# Mutating a minibinder against a metal-binding protein

The target, a metal-binding protein from Pseudomonadota or possibly one domain of it: MKRRSFLLGIAATPILQTGPSHAAAPIHVYKNPDCGCCSAWVDHLKAAGFTVQVTESPDTSSLRKRFGMPERLAGCHTATLEGYVLEGHVPAADIKRLLAMKPQALGLAVPGMPVGSPGMEYGDRRDPYKVLLVDRTGRERVFASYPG

The starting minibinder, of 93 residues: SELEEFLEELSPEDREEVREIMRAMRELIRRGEVTEEEVEELVRKFRAFFRARGRKFGREDRFYFWDNLLRHARRDEALLELLFRVRRKFFRQ

Backbone model:
Amino acid sequence: MKRRSFLLGIAATPILQTGPSHAAAPIHVYKNPDCGCCSAWVDHLKAAGFTVQVTESPDTSSLRKRFGMPERLAGCHTATLEGYVLEGHVPAADIKRLLAMKPQALGLAVPGMPVGSPGMEYGDRRDPYKVLLVDRTGRERVFASYPG
Amino acid sequence: SELEEFLEELSPEDREEVREIMRAMRELIRRGEVTEEEVEELVRKFRAFFRARGRKFGREDRFYFWDNLLRHARRDEALLELLFRVRRKFFRQ
Repeated sequence: MKRRSFLLGIAATPILQTGPSHAAAPIHVYKNPDCGCCSAWVDHLKAAGFTVQVTESPDTSSLRKRFGMPERLAGCHTATLEGYVLEGHVPAADIKRLLAMKPQALGLAVPGMPVGSPGMEYGDRRDPYKVLLVDRTGRERVFASYPG
Repeated sequence: SELEEFLEELSPEDREEVREIMRAMRELIRRGEVTEEEVEELVRKFRAFFRARGRKFGREDRFYFWDNLLRHARRDEALLELLFRVRRKFFRQ
């Protein structure tokens, strides 16, 4: 099967992703059409070298649930990349680190819309916030911290 | 303005209540220094607004609401600063 030769990979695909981290597959972003800060986050990702595909949906809540991201960790948009879920205003640097580490996890989350996170810039103002690594049971631990 | 565009998405009753809170904020700014007690009163007004409309405004709607207020105040430094103080406490519980 063609897919088998691609995944061969089975074992080989993880190695492949390690090698070409700078040419990673597209980030698929799901956002409400009226979300301005979501669009600013997409620009941040593109500036960091990611290819981004955006799908507008009036119901990102259902997608988040389907992806397994706990509602308590919700931001204003959800995204997928290489089998991971990226919830909210996750910094590109942390996404790159995630892809280099390849942990067994659901993905990353930045709950809410912290001021100063990518796409939420208001001059020098910064809320302290954390990037959370979320496992497949929905439990989180700190992946990165940004002081206010 | 961007705030008026956002407010037009609300029901007439909701729109007027938000305008009333914003007028109170502007009056406090006009008077000069805004005290922490006055910030807490504004937090209570916003919490009361959302509490009365809990089923109407889910979690994402509250994020969207605050994003629109901040964007409205983007070029009004005094209002932006007050909104920042209020929002920070609003989400602290």

The target site consisted mostly of loops. It offered small residues (G36, G75, G112), nonpolar and aromatic side chains (C37, M113, V115, M120, Y122) and several charges (D34, R64, R125, D127). The binder met it mainly through helices 4 and 5.

All structures and binding outcomes here were computed, and none was measured. Each variant was compared with its parent, the best design up to that point.

1. The first variant combined D to M at position 67 (helix 4) with F to E at position 84 (helix 5). Predicted affinity worsened greatly. Binder D67 had hydrogen-bonded to target Y122 and touched C37 and M113, while binder F84 had rested on target V115 and R125. Losing a polar partner and charging a nonpolar contact could both have hurt, but no reliable complex emerged.

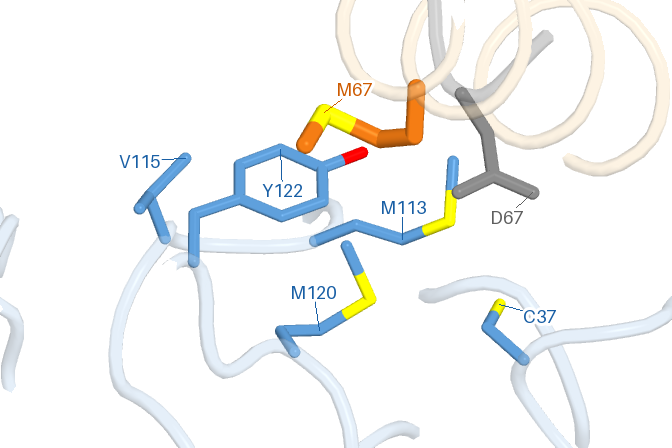
D to M at position 67, with the old side chain gray, the new one orange, and target C37, M113 and Y122 among the residues in blue. Here and below, any dashes link polar atoms that lie close in one sampled model; only those that persist from model to model count as bonds in the text.

2. Y to R at position 64 (helix 4), with R to F at position 88 (helix 5), was predicted to be unfavorable. The mutations removed a ring lying against target D34 and a salt bridge to target D127. The new side chains could not be placed with certainty.

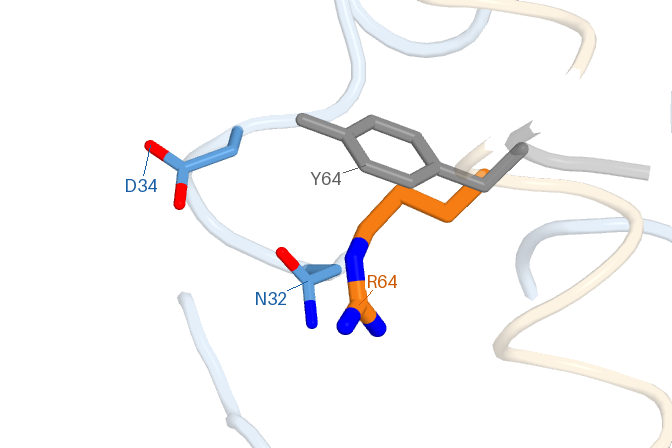
Y to R at position 64, near target N32 and D34.

3. After E to D at position 77 and R to K at position 87, both in helix 5, computed binding was weaker. Binder E77 had made no steady contact, whereas R87 had hydrogen-bonded to the backbone of target M113. Both charges were conserved, and the uncertain complex offered no explanation.

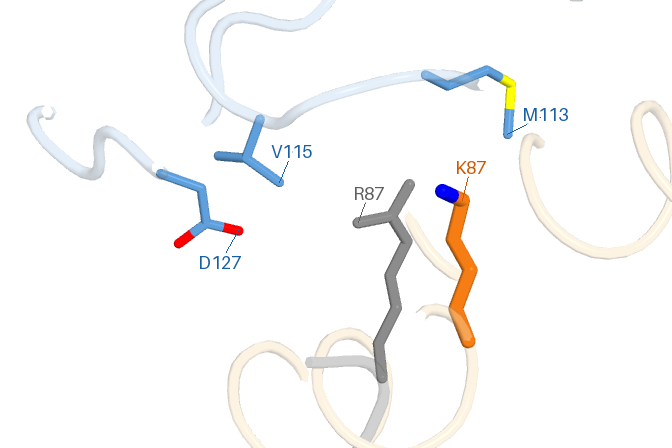
R to K at position 87, near target M113, V115 and D127.

4. Substituting R to E at position 59 and R to D at position 71, both in helix 4, reduced predicted affinity. The first arginine had only grazed target E71, R72 and A74, and the second target G36 and Y122. No dependable pose resulted, though added negative charge may have suited the site's acidic residues poorly.

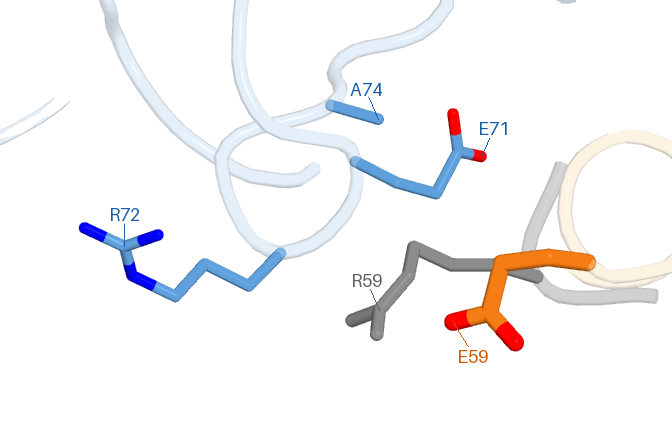
R to E at position 59, near target E71, R72 and A74.

5. Introducing L to Y at position 70 (helix 4) loosened the parent's modelled grip. The leucine had lain against target Y122. A larger, rigid ring may have fitted that space less well, although its placement was unresolved.

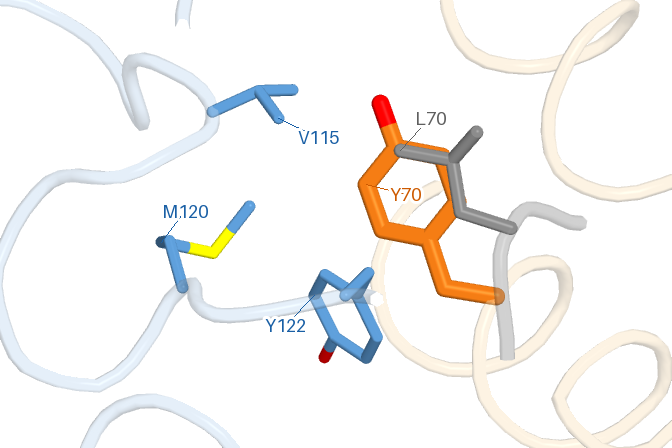
L to Y at position 70, near target V115, M120 and Y122.

6. For D to L at position 67 with E to L at position 81 (helix 5), the computed verdict was worse binding. The complex was poorly defined, but leucine could supply neither the hydrogen bond from binder D67 to target Y122 nor the salt bridge from binder E81 to target R125.

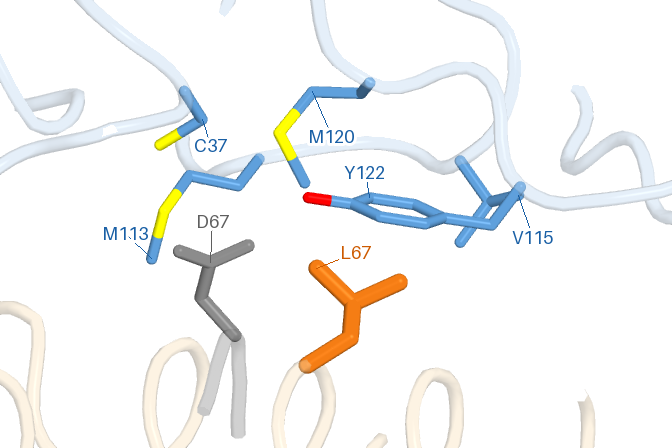
D to L at position 67, near target C37, M113 and Y122.

7. This variant carried E to W at position 81 alone. Predicted affinity fell sharply. A bulky, neutral ring replaced the carboxylate paired with target R125, and the binder found no convincing placement. Lost charge, added bulk or both were plausible causes.

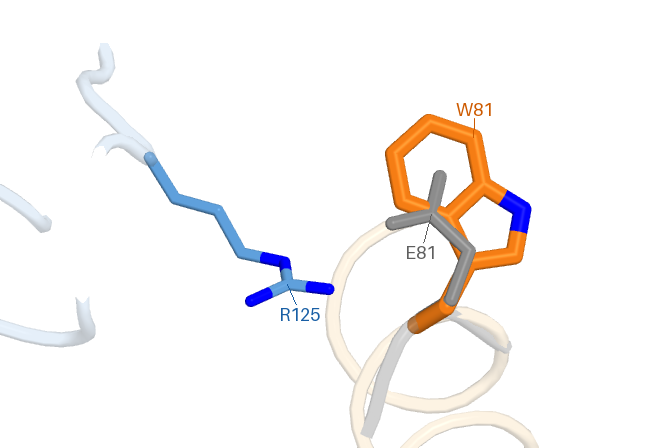
E to W at position 81, laid onto the parent's pose beside target R125.

8. R to K at position 87, now alone, had essentially no predicted effect. Lysine kept the hydrogen bond to the backbone of target M113 and also leaned against that residue. This suggested that the loss in variant 3 involved position 77, alone or in combination. The starting design remained the parent.

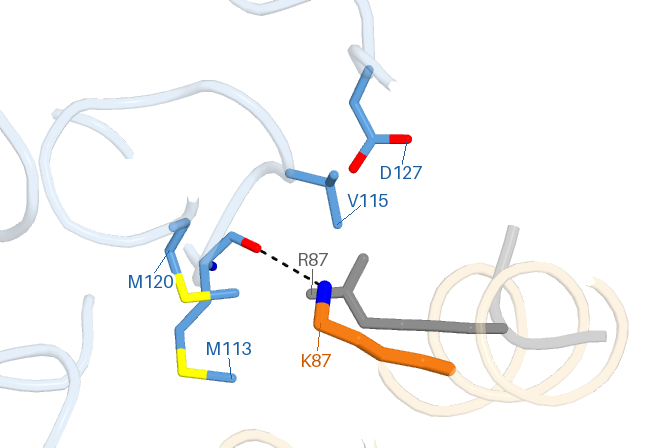
R to K at position 87, near target M113, V115, M120 and D127.

9. After F to L at position 84 and R to Y at position 87, predicted binding was much stronger. Binder L84 kept contact with target R125 but gave up V115. Binder Y87 preserved the hydrogen bond to the target M113 backbone and packed against M113 and V115, so its ring plausibly suited this nonpolar patch better than a charged chain. Elsewhere, binder D67 gained a hydrogen bond to the target C37 backbone, and binder R88 added packing against target D127. Neither mutation could be credited alone, and both were carried forward in the new parent.

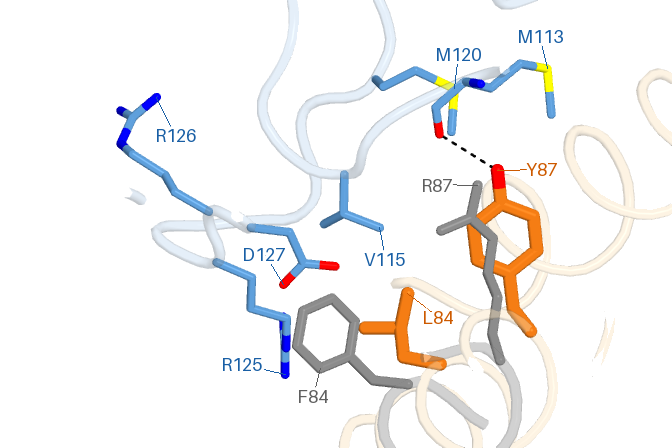
R to Y at position 87 and F to L at position 84, near target M113, V115, M120 and R125.

10. The next mutation was D to I at position 67. Computed affinity worsened markedly. In this parent, the aspartate had hydrogen-bonded to target Y122 and the backbone of G36 and C37. Isoleucine offered only nonpolar contact with target C37 and M113, and binder Y87 lost its packing against M113. Packing apparently could not replace those hydrogen bonds.

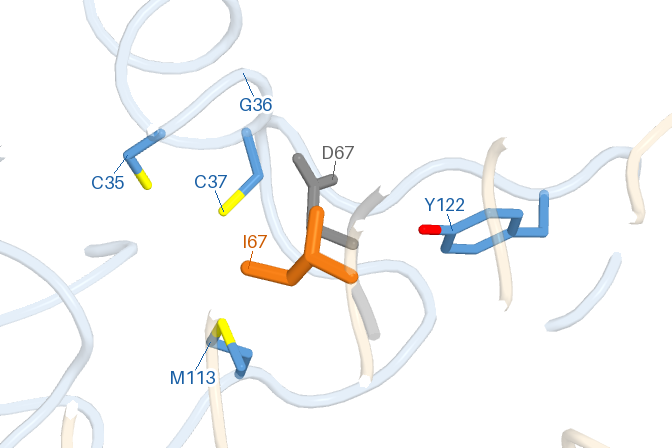
D to I at position 67, near target G36, C37, M113 and Y122.

11. L to F at position 70 was modelled as unfavorable. Phenylalanine reached target M120 as well as Y122, while binder E9 came near the like-charged target D34. Together with variant 5, this suggested that leucine fitted here better than an aromatic ring.

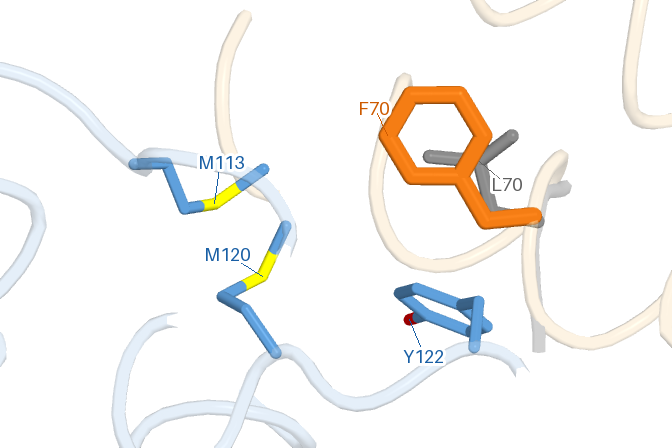
L to F at position 70, near target M113, M120 and Y122.

12. Predicted binding after R to W at position 59 was far weaker. Where arginine had only brushed the surface, tryptophan pressed against target A74, G75 and M113. Binder F63 and E81 also gained packing, but binder Y87 no longer packed against target M113. Competition for M113 was possible, although the contacts did not clearly explain so large a loss.

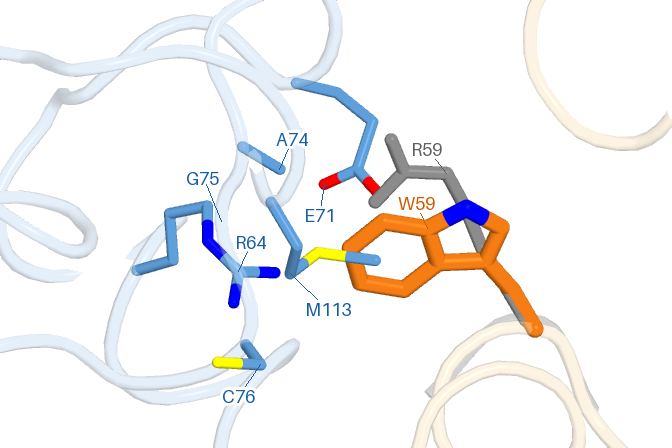
R to W at position 59, near target A74, G75 and M113.

13. The L to W substitution at position 80 (helix 5) greatly reduced expected affinity. Leucine had sat against target Y122 and R125. The much larger tryptophan may have crowded them, but no trustworthy pose was available to show it.

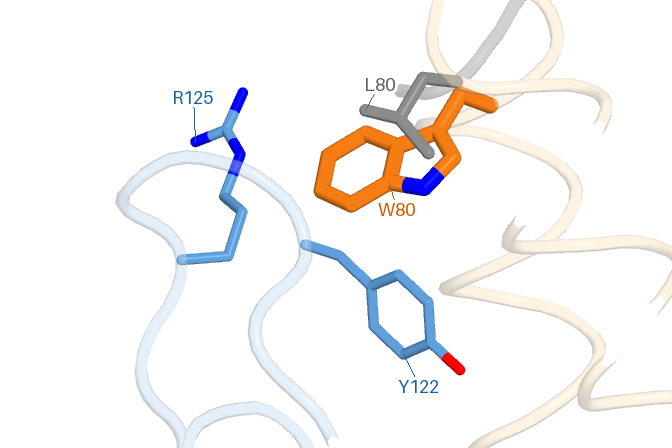
L to W at position 80, near target Y122 and R125.

14. Placing D to T at position 67 in the parent loosened its predicted grip. Threonine touched target C37 and M113 but made none of the aspartate's hydrogen bonds. A neutral hydroxyl seemed a poor substitute for a carboxylate.

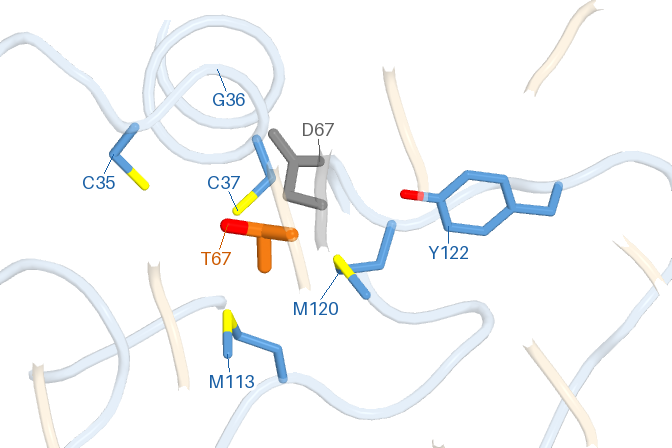
D to T at position 67, near target G36, C37, M113 and Y122.

15. For F to M at position 63 (helix 4), the computed verdict was improved binding. Methionine covered the same target residues as phenylalanine: G75, C76, G112 and M113. Its flexible chain may have followed this glycine-rich surface more closely. Binder R74 regained a hydrogen bond to the target E121 backbone, and binder Y87 reached target M120. This variant became the parent.

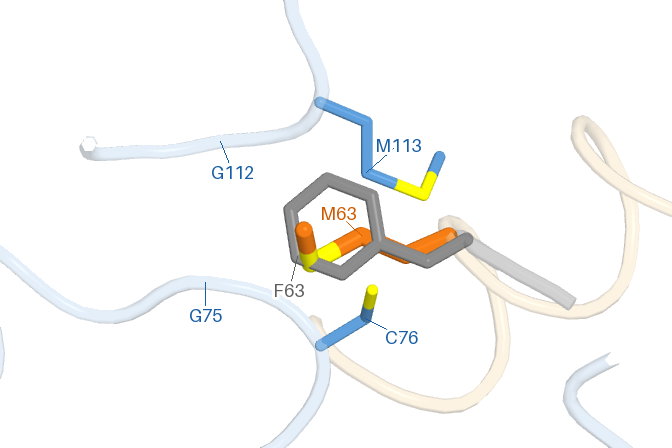
F to M at position 63, near target G75, C76, G112 and M113.

16. D to M at position 67 was paired with L to W at position 80. Predicted affinity dropped steeply. The mutations removed the carboxylate bonded to the backbone of target G36 and C37 and enlarged a side chain resting on target Y122. The binding arrangement was uncertain, and either change could have contributed.

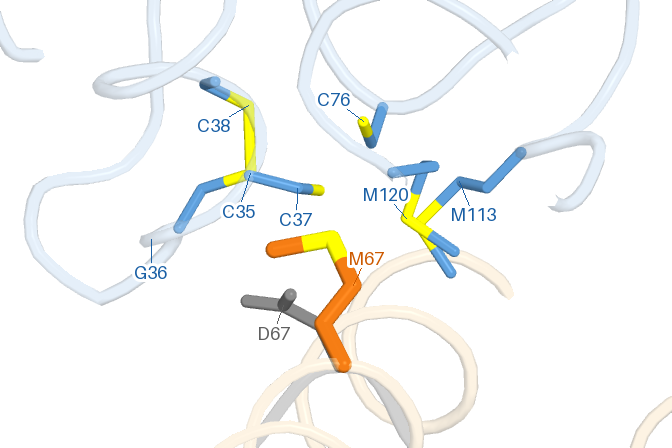
D to M at position 67, laid onto the parent's pose near target G36, C37 and M113.

17. D to N at position 67 with E to L at position 81 was predicted to be strongly unfavorable. One negative charge was lost beside target G36 and C37, and another opposite target R125. Although asparagine can form hydrogen bonds, no well-defined complex resulted, and the two effects could not be separated.

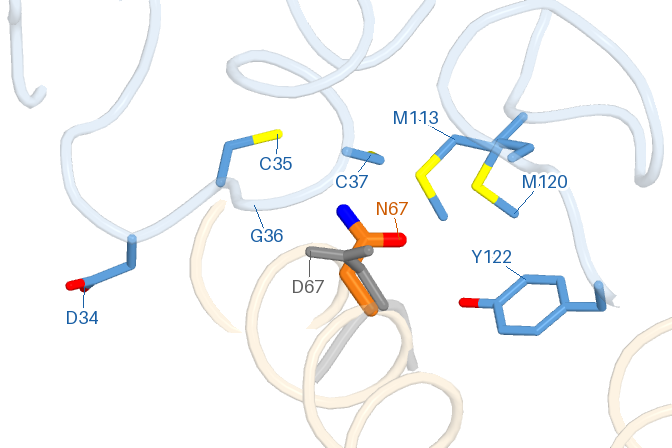
D to N at position 67, laid onto the parent's pose near target G36, C37 and Y122.

18. Modelled binding after M to T at position 63 was much weaker. The binder adopted a different pose, with threonine hydrogen-bonded to the backbone of target D34. This short, polar side chain was probably unable to cover the target patch around G75 and M113 as methionine had.

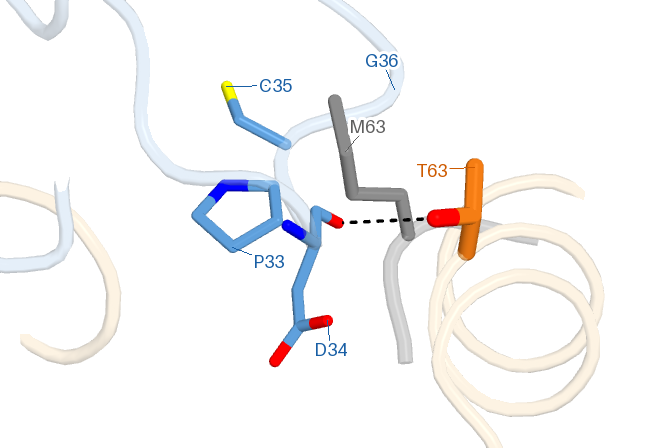
M to T at position 63, with the parent laid onto the variant's pose near target P33, D34, C35 and G36.

The best design was variant 15, which carried F to M at position 63, F to L at position 84 and R to Y at position 87. It was predicted to bind far better than the starting design, through a confidently modelled interface.

Its sequence: SELEEFLEELSPEDREEVREIMRAMRELIRRGEVTEEEVEELVRKFRAFFRARGRKFGREDRMYFWDNLLRHARRDEALLELLLRVYRKFFRQ

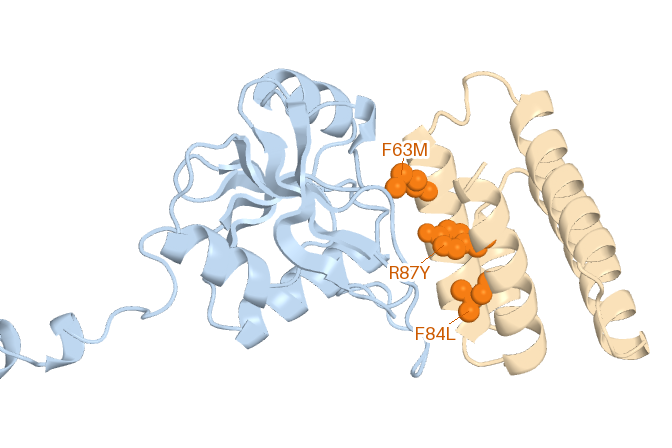
The whole final complex, with the target pale blue, the binder pale orange and the side chains that differ from the start as orange spheres.

On binder helix 4, the predictions favored a flexible nonpolar methionine at position 63, against target G75, C76, G112 and M113. They favored aspartate at position 67, bonded to the backbone of target G36 and C37, and leucine at position 70, against target Y122. On helix 5, they favored leucines at positions 80 and 84 beside target Y122, together with tyrosine at position 87, which joined a backbone hydrogen bond at target M113 to packing against M113, V115 and M120.

Complementary charges surrounded these contacts: binder E60 paired with target R64, binder E77 and E81 with target R125, and binder R88 with target D127. The predictions argued against replacing binder D67 or E81, putting a short polar residue at position 63, or adding aromatic bulk at positions 59, 70 and 80, even where a larger ring made new contacts.